# Mutations in a minibinder against a bacterial nucleotidyltransferase family protein

The target was a bacterial nucleotidyltransferase family protein.

Target sequence: MLAQGSTLQSVVRHAEELRAAIGPLGGHNLAVFGSVARGEDRADSDVDLLIDLDEGTGLFALLRMQRLAEDILQRTVDLVPRSGLKPDVAARAFSEAVPLCDHRDRGFDSAVPDNRHR

Starting binder sequence: EEEEEDFDEKRQEKLFRKFFKEIEEEFKRLKKKGKFEEIRVILKAVKRFMRKMAGNPEFFKKYFKRLLKIIKQ

Backbone model:
């Protein structure tokens, strides 16, 4: 699975900021899925993010996380709990998901000098 | 104890039941305060989540219909 499009690269670049905003609200384990992960996104595509919720984290915390992610990415974000996905939908989403790792520790995504951020 | 698929569906239901309980309580509160625009914003966000998460039209229709009744009453 190759990183494609500037949208995915932009999301990966903001991974630390996303985690810092969302973690205190009870979210972790972010990953990109959907059209952005597949490289099929358009300029107006939503950014679909998978998330795990801490015990006790409710919907309104999730909605707040979503708004923060939208502010950070300057895009519409659908923040989707893994536990909320139907098993067959989850299998497809998980197979295409691109985890948001700290790229400063890994370096995997730095090897693809596509049409990167501007 | 056939748990793999049942467990995943029970986990999904548990999450949605928790979420819908929160939503029902908040909608009743906002309705009493006349804050219908906030209700619409939340409903739109819930609708987006349900389309992405459930994939099951009957589950989606059931809970969403309950939310709409709260708003209309």
């Amino acid at each position: 699975m190759l990183a494609q499009g500037s949208t995915l690269q932009s999301v990966v670049r903001h991974a630390e900021e996303l985690r810092a905003a969302i973690g205190p609200l009870g979210g972790h384990n972010l990953a990109v899925f959907g059209s952005v992960a597949r490289g099929e996104d358009r300029a107006d595509s939503d950014v679909d993010l998978l998330i795990d919720l801490d015990e006790g984290t409710g919907l309104f915390a999730l909605l707040r996380m979503q708004r923060l992610a939208e502010d950070i990415l300057q895009r519409t974000v659908d923040l989707v709990p893994r536990s909320g996905l139907k098993p067959d939908v989850a299998a497809r989403a998980f197979s295409e998901a691109v985890p948001l790792c700290d790229h400063r520790d890994r370096g995997f995504d730095s090897a693809v000098p596509d049409n990167r951020h501007r | 104890e056939e748990e793999e698929e049942d467990f995943d569906e029970k986990r999904q239901e548990k999450l949605f039941r928790k979420f819908f309980k929160e939503i029902e309580e908040e909608f009743k509160r906002l309705k009493k305060k006349g804050k219908f625009e906030e209700i619409r914003v939340i409903l739109k966000a819930v609708k987006r989540f349900m389309r992405k998460m459930a994939g099951n039209p009957e589950f989606f229709k059931k809970y969403f219909k309950r939310l709409l009744k709260i708003i209309k009453q």

All structures and outcomes described here were computed, and none was tested experimentally.

## Trial 1: Q12I and M53I

The binder mutations Q12I and M53I ranked far worse than the starting design, which remained the parent sequence (the best design so far). In helix 1, Q12 had lain against target G84 and hydrogen-bonded to its backbone. In helix 2, M53 had contacted target V80, P81 and G84 and shared a backbone hydrogen bond with target K86. The variant could not be placed reliably on the target. Isoleucine lacks both glutamine's amide and methionine's reach, so either mutation could have been responsible.

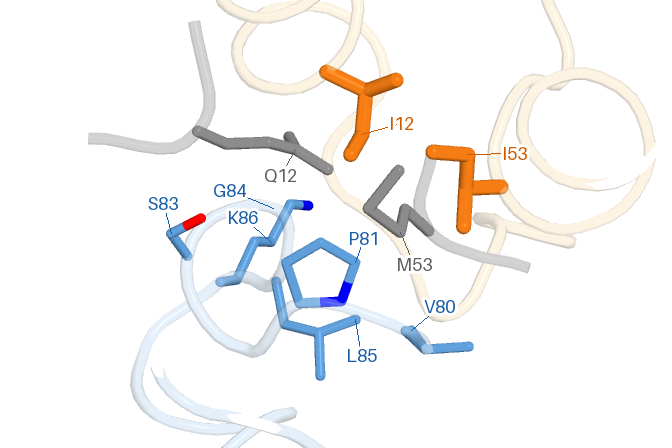
Q12I and M53I are shown with target V80, P81 and S83 to K86, with old side chains gray, new ones orange and target residues blue. In every panel, a dashed line is a polar contact in that particular model; the text counts only contacts that most of the models share.

## Trial 2: L15I

The predicted effect of L15I was negative. Binder L15, in helix 1, had rested on target P81, whereas the variant's binding position was uncertain. Because the two side chains are equal in size, the site probably depended on leucine's shape.

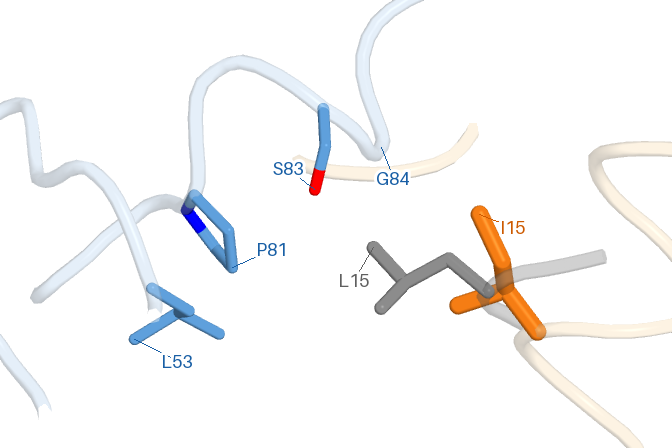
L15I is shown with target L53, P81, S83 and G84.

## Trial 3: K52Y

K52Y underperformed the parent sequence in silico. This helix 2 lysine had formed a salt bridge with target D48 and lain against target D78, both on strands. No dependable complex emerged with tyrosine, plausibly because a neutral ring could not complement the acidic patch.

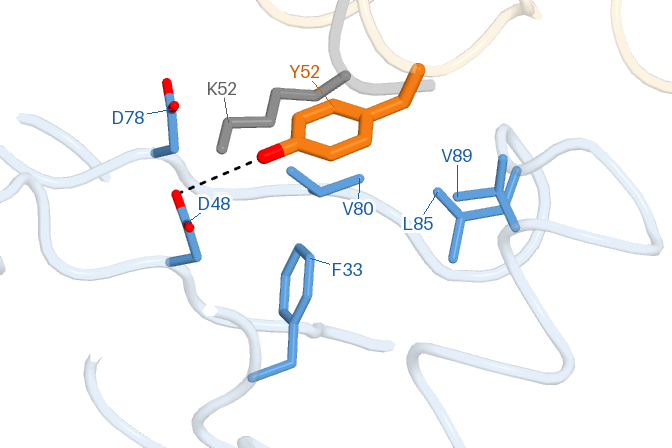
K52Y appears beside target F33, D48, D78, V80, L85 and V89.

## Trial 4: L15I, F16Q and V46E

Together, L15I, F16Q and V46E were predicted to weaken binding greatly. Binder L15 had contacted target P81, while F16 in helix 1 and V46 in helix 2 had only grazed target G84 and L59, respectively. The new interface was unresolved. L15I was already unfavorable alone, and making two hydrophobic positions polar may also have disturbed the binder's own packing.

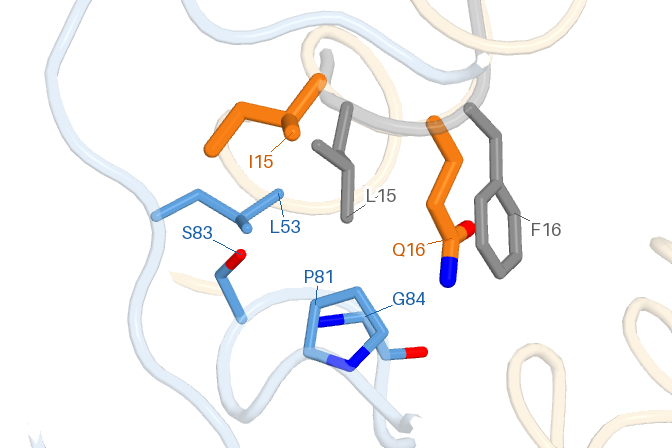
L15I and F16Q are overlaid on the parent's pose near target L53, P81, S83 and G84.

## Trial 5: R11K, E26S and K52F

The combination of R11K, E26S and K52F ranked far worse. In the parent sequence, helix 1 residues R11 and E26 had contacted target S83 and F60, respectively, but the variant had no well-defined placement. Phenylalanine, like tyrosine, could not keep the salt bridge to target D48, although its share of the decline was not isolated.

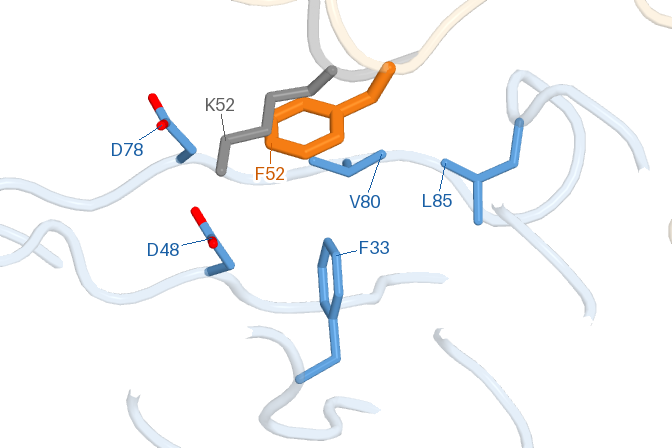
K52F is shown with target F33, D48, D78, V80 and L85.

## Trial 6: F19Y

F19Y was predicted to weaken binding. Binder F19, in helix 1, had nestled among target L53, G58, L59 and L62, of which tyrosine retained only G58 and L59. Binder R11, Q12 and L15 also lost their packing against target S83, G84 and P81, respectively. The added hydroxyl probably suited this nonpolar patch poorly and shifted the helix.

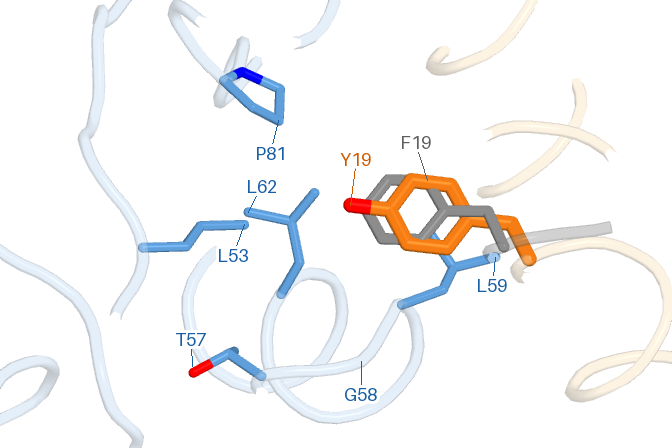
F19Y appears among target L53, T57, G58, L59, L62 and P81.

## Trial 7: F19I, E26S and F49M

F19I, E26S and F49M jointly had a strongly negative predicted effect. Binder F19 and F49 had both contacted target L59 and L62, and binder E26 had lain against target F60. The variant's pose was too uncertain to interpret. Losing the ring at position 19 may have left a gap, but no single mutation could be blamed.

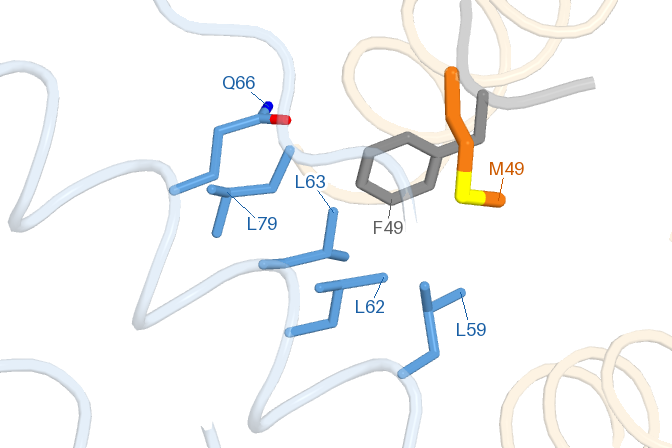
F49M is shown with target L59, L62, L63, Q66 and L79.

## Trial 8: I42T

I42T left the ranking essentially unchanged and was not retained. Threonine at this helix 2 position contacted target F60 as isoleucine had, and binder E22 gained a hydrogen bond to that residue's backbone. The site appeared to tolerate a smaller, more polar side chain.

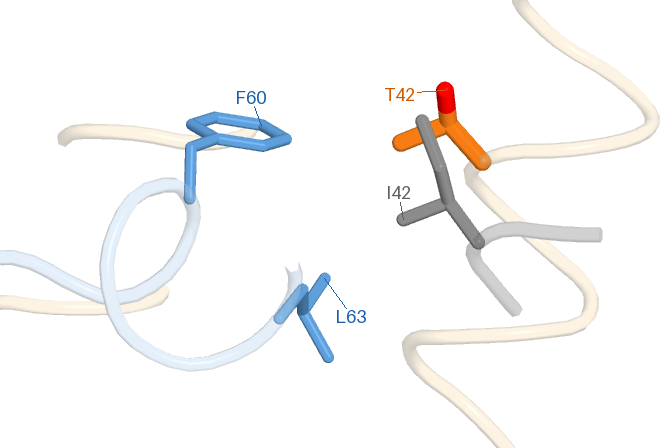
I42T appears beside target F60 and L63.

## Trial 9: F19E and E22F

The variant carrying F19E and E22F underperformed by a wide margin in silico. Binder E22, in helix 1, had lain along target G58, L59 and F60 and hydrogen-bonded to the L59 backbone. No reliable binding mode was found for the variant. A charge in the nonpolar site of binder F19 and the loss of that hydrogen bond were both plausible causes.

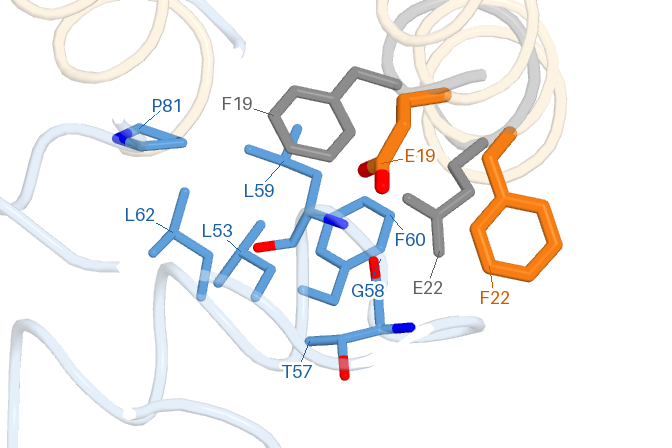
F19E and E22F are overlaid on the parent's pose near target L53, T57 to F60, L62 and P81.

## Trial 10: E22I

On its own, E22I ranked far worse. Glutamate had bonded to the backbone of target L59 at the start of a helix, where a carboxylate can cap exposed amide groups. Isoleucine cannot do this, which may explain why the binder no longer had a clear position on the target.

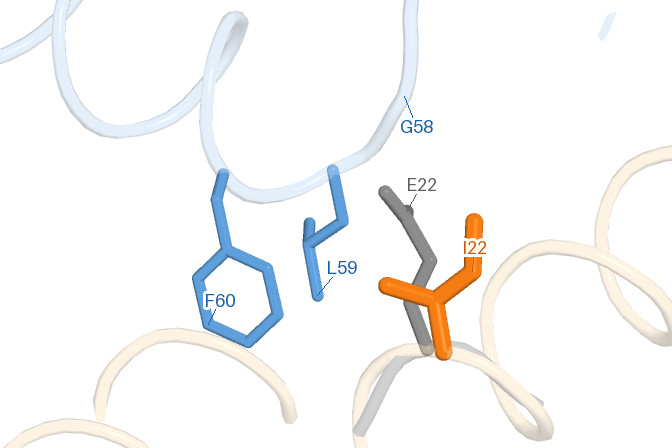
E22I is overlaid on the parent's pose beside target G58, L59 and F60.

## Trial 11: F49M

On its own, F49M ranked better, and the variant became the parent sequence. Methionine in helix 2 kept the contacts with target L59, L62 and L63 but gave up target Q66, while binder M53 lost its contact with target V80. These losses did not explain the gain, though a flexible chain may have fitted the leucines better than a rigid ring. The benefit had been hidden by the accompanying mutations in trial 7.

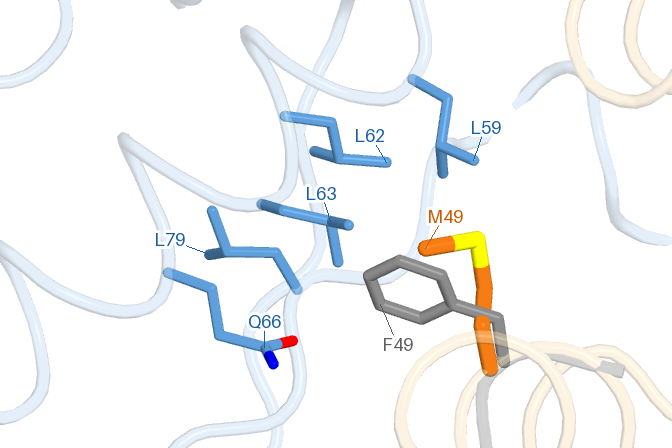
F49M appears among target L59, L62, L63, Q66 and L79.

## Trial 12: E26R

The predicted effect of E26R was neutral, so the parent sequence stayed as it was. Arginine leaned on target F60 just as glutamate had. Tolerance of the charge reversal suggested that this contact relied on the side chain's aliphatic stem.

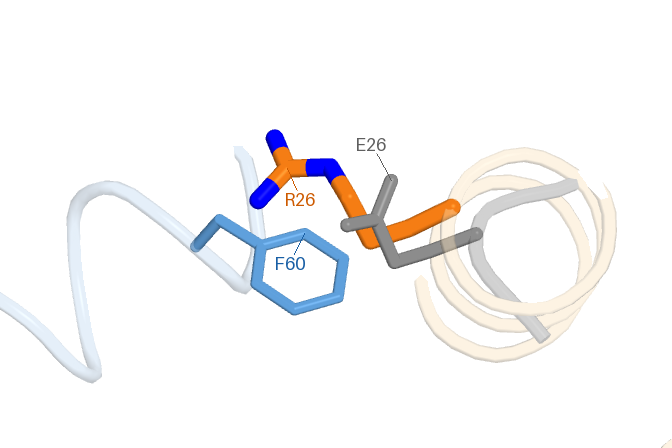
E26R is shown beside target F60.

## Trial 13: L15S

L15S was predicted to weaken binding sharply. Serine was probably too small and polar to cover target P81 as leucine had, and the complex could not be modelled with confidence. Together with L15I, this suggested that both hydrophobic bulk and shape mattered here.

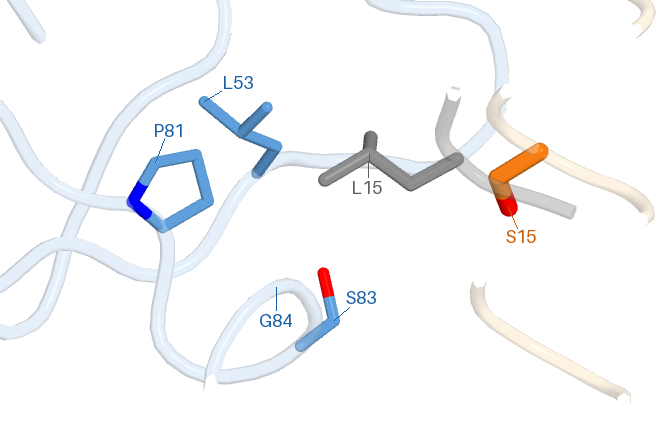
L15S is overlaid on the parent's pose near target L53, P81, S83 and G84.

## Trial 14: M49I

M49I ranked about level with the parent sequence and was not carried forward. Methionine had contacted target L59, L62 and L63, whereas isoleucine contacted target L62 and Q66. The position seemed to accept different aliphatic shapes, with target L62 as their common partner.

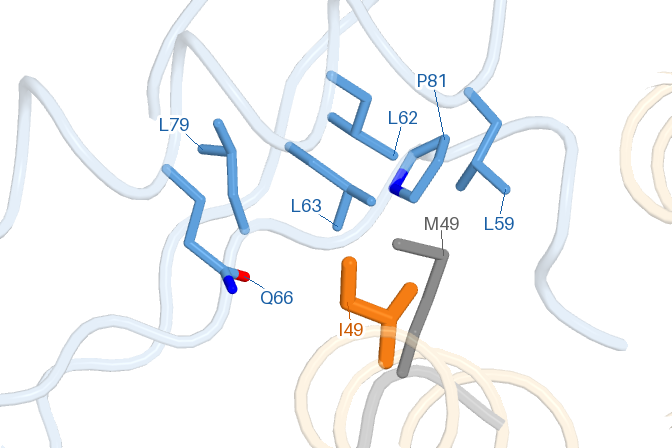
M49I is shown with target L59, L62, L63, Q66, L79 and P81.

## Trial 15: K18P

K18P had a large negative predicted effect. Binder K18 had hydrogen-bonded to the backbone of target T57, in a loop, and the variant's placement was unreliable. Proline cannot donate such a bond and probably also distorted helix 1 next to binder F19.

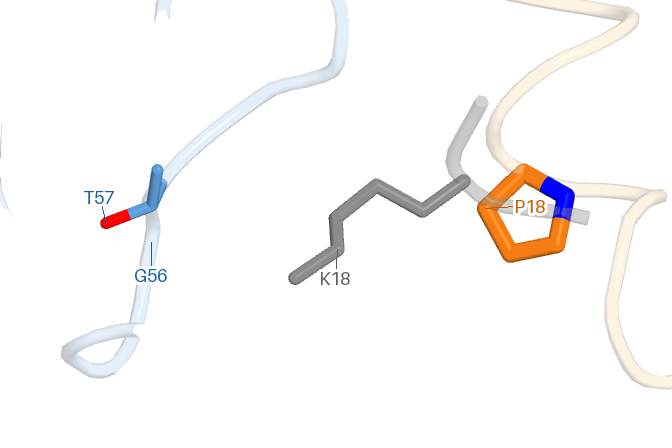
K18P appears beside target G56 and T57.

## Trial 16: F16M, M49L and I70V

The variant with F16M, M49L and I70V outperformed the parent sequence in silico and replaced it. Binder positions 16, in helix 1, and 70, in helix 3, had no persistent target contact before or after. Binder L49 only brushed target L59, L62, L79, V80 and P81, in place of methionine's firmer packing. Binder M53 regained the backbone hydrogen bond with target K86 seen in the starting design. Repacking within the binder may have helped, but the individual contributions were not separated.

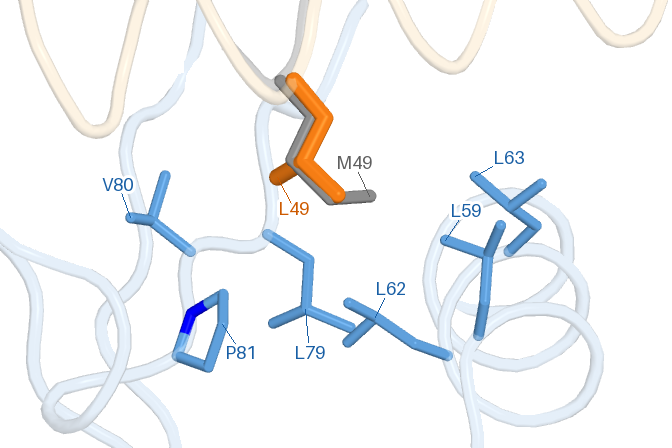
M49L is shown with target L59, L62, L63, L79, V80 and P81.

## Trial 17: E26R and F64M

E26R with F64M ranked far better, and both mutations were kept. Binder R26 preserved the contact with target F60, and position 64 in helix 3 made no lasting target contact with either side chain. Binder F59, also in helix 3, newly packed against target K86. Since E26R had been neutral earlier, F64M may have helped by repositioning helix 3. However, it was never tried alone, and the parent sequence had changed in between.

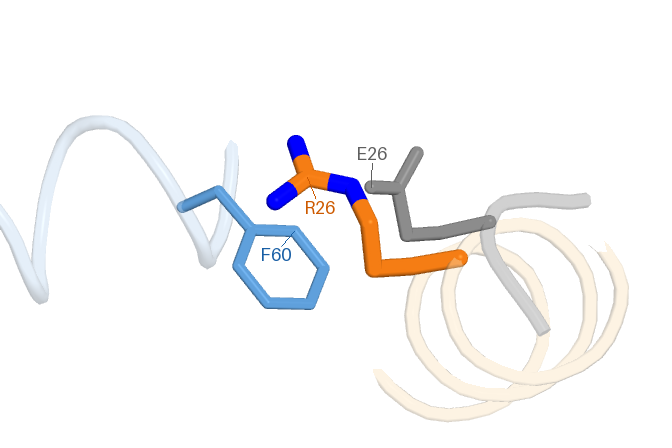
E26R appears next to target F60.

## The design carrying F16M, E26R, F49L, F64M and I70V

The best design overall ranked far better than the starting design, and its interface was predicted with confidence.

Final binder sequence: EEEEEDFDEKRQEKLMRKFFKEIEERFKRLKKKGKFEEIRVILKAVKRLMRKMAGNPEFFKKYMKRLLKVIKQ

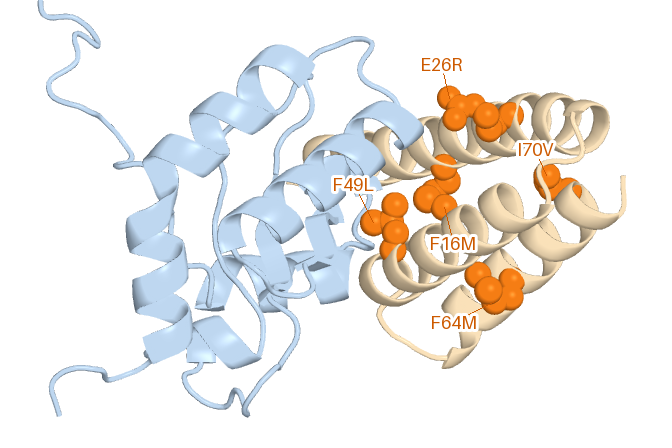
The whole final complex is shown with the target pale blue, the binder pale orange and the side chains that differ from the start as orange spheres.

## What the predictions favored

The predictions favored a hydrophobic center on binder helices 1 and 2. Leucine at position 15 covered target P81, and phenylalanine at 19 lay on target G58, L59 and L62, with binder I23 also against target L59. Position 49, facing target L62, did best with an aliphatic side chain such as methionine, isoleucine or leucine. Binder M53 contacted target P81 and G84 and paired its backbone with target K86, although it was never varied alone.

Polar anchors surrounded this center in the favored design. Glutamate at 22 bonded to the backbone of target L59, and lysine at 52 formed salt bridges with target D48 and D78, the latter shared with binder R48. Binder Q12 and K18 bonded to the target backbone at G84 and T57, respectively. Binder positions 26 and 42, beside target F60, were more permissive, and the favorable combinations included hydrophobic swaps away from the interface at 16, 64 and 70.

The predictions argued against shrinking or reshaping binder L15, adding polarity at 19, and putting a hydrophobic residue at 22, an aromatic ring at 52 or proline within helix 1.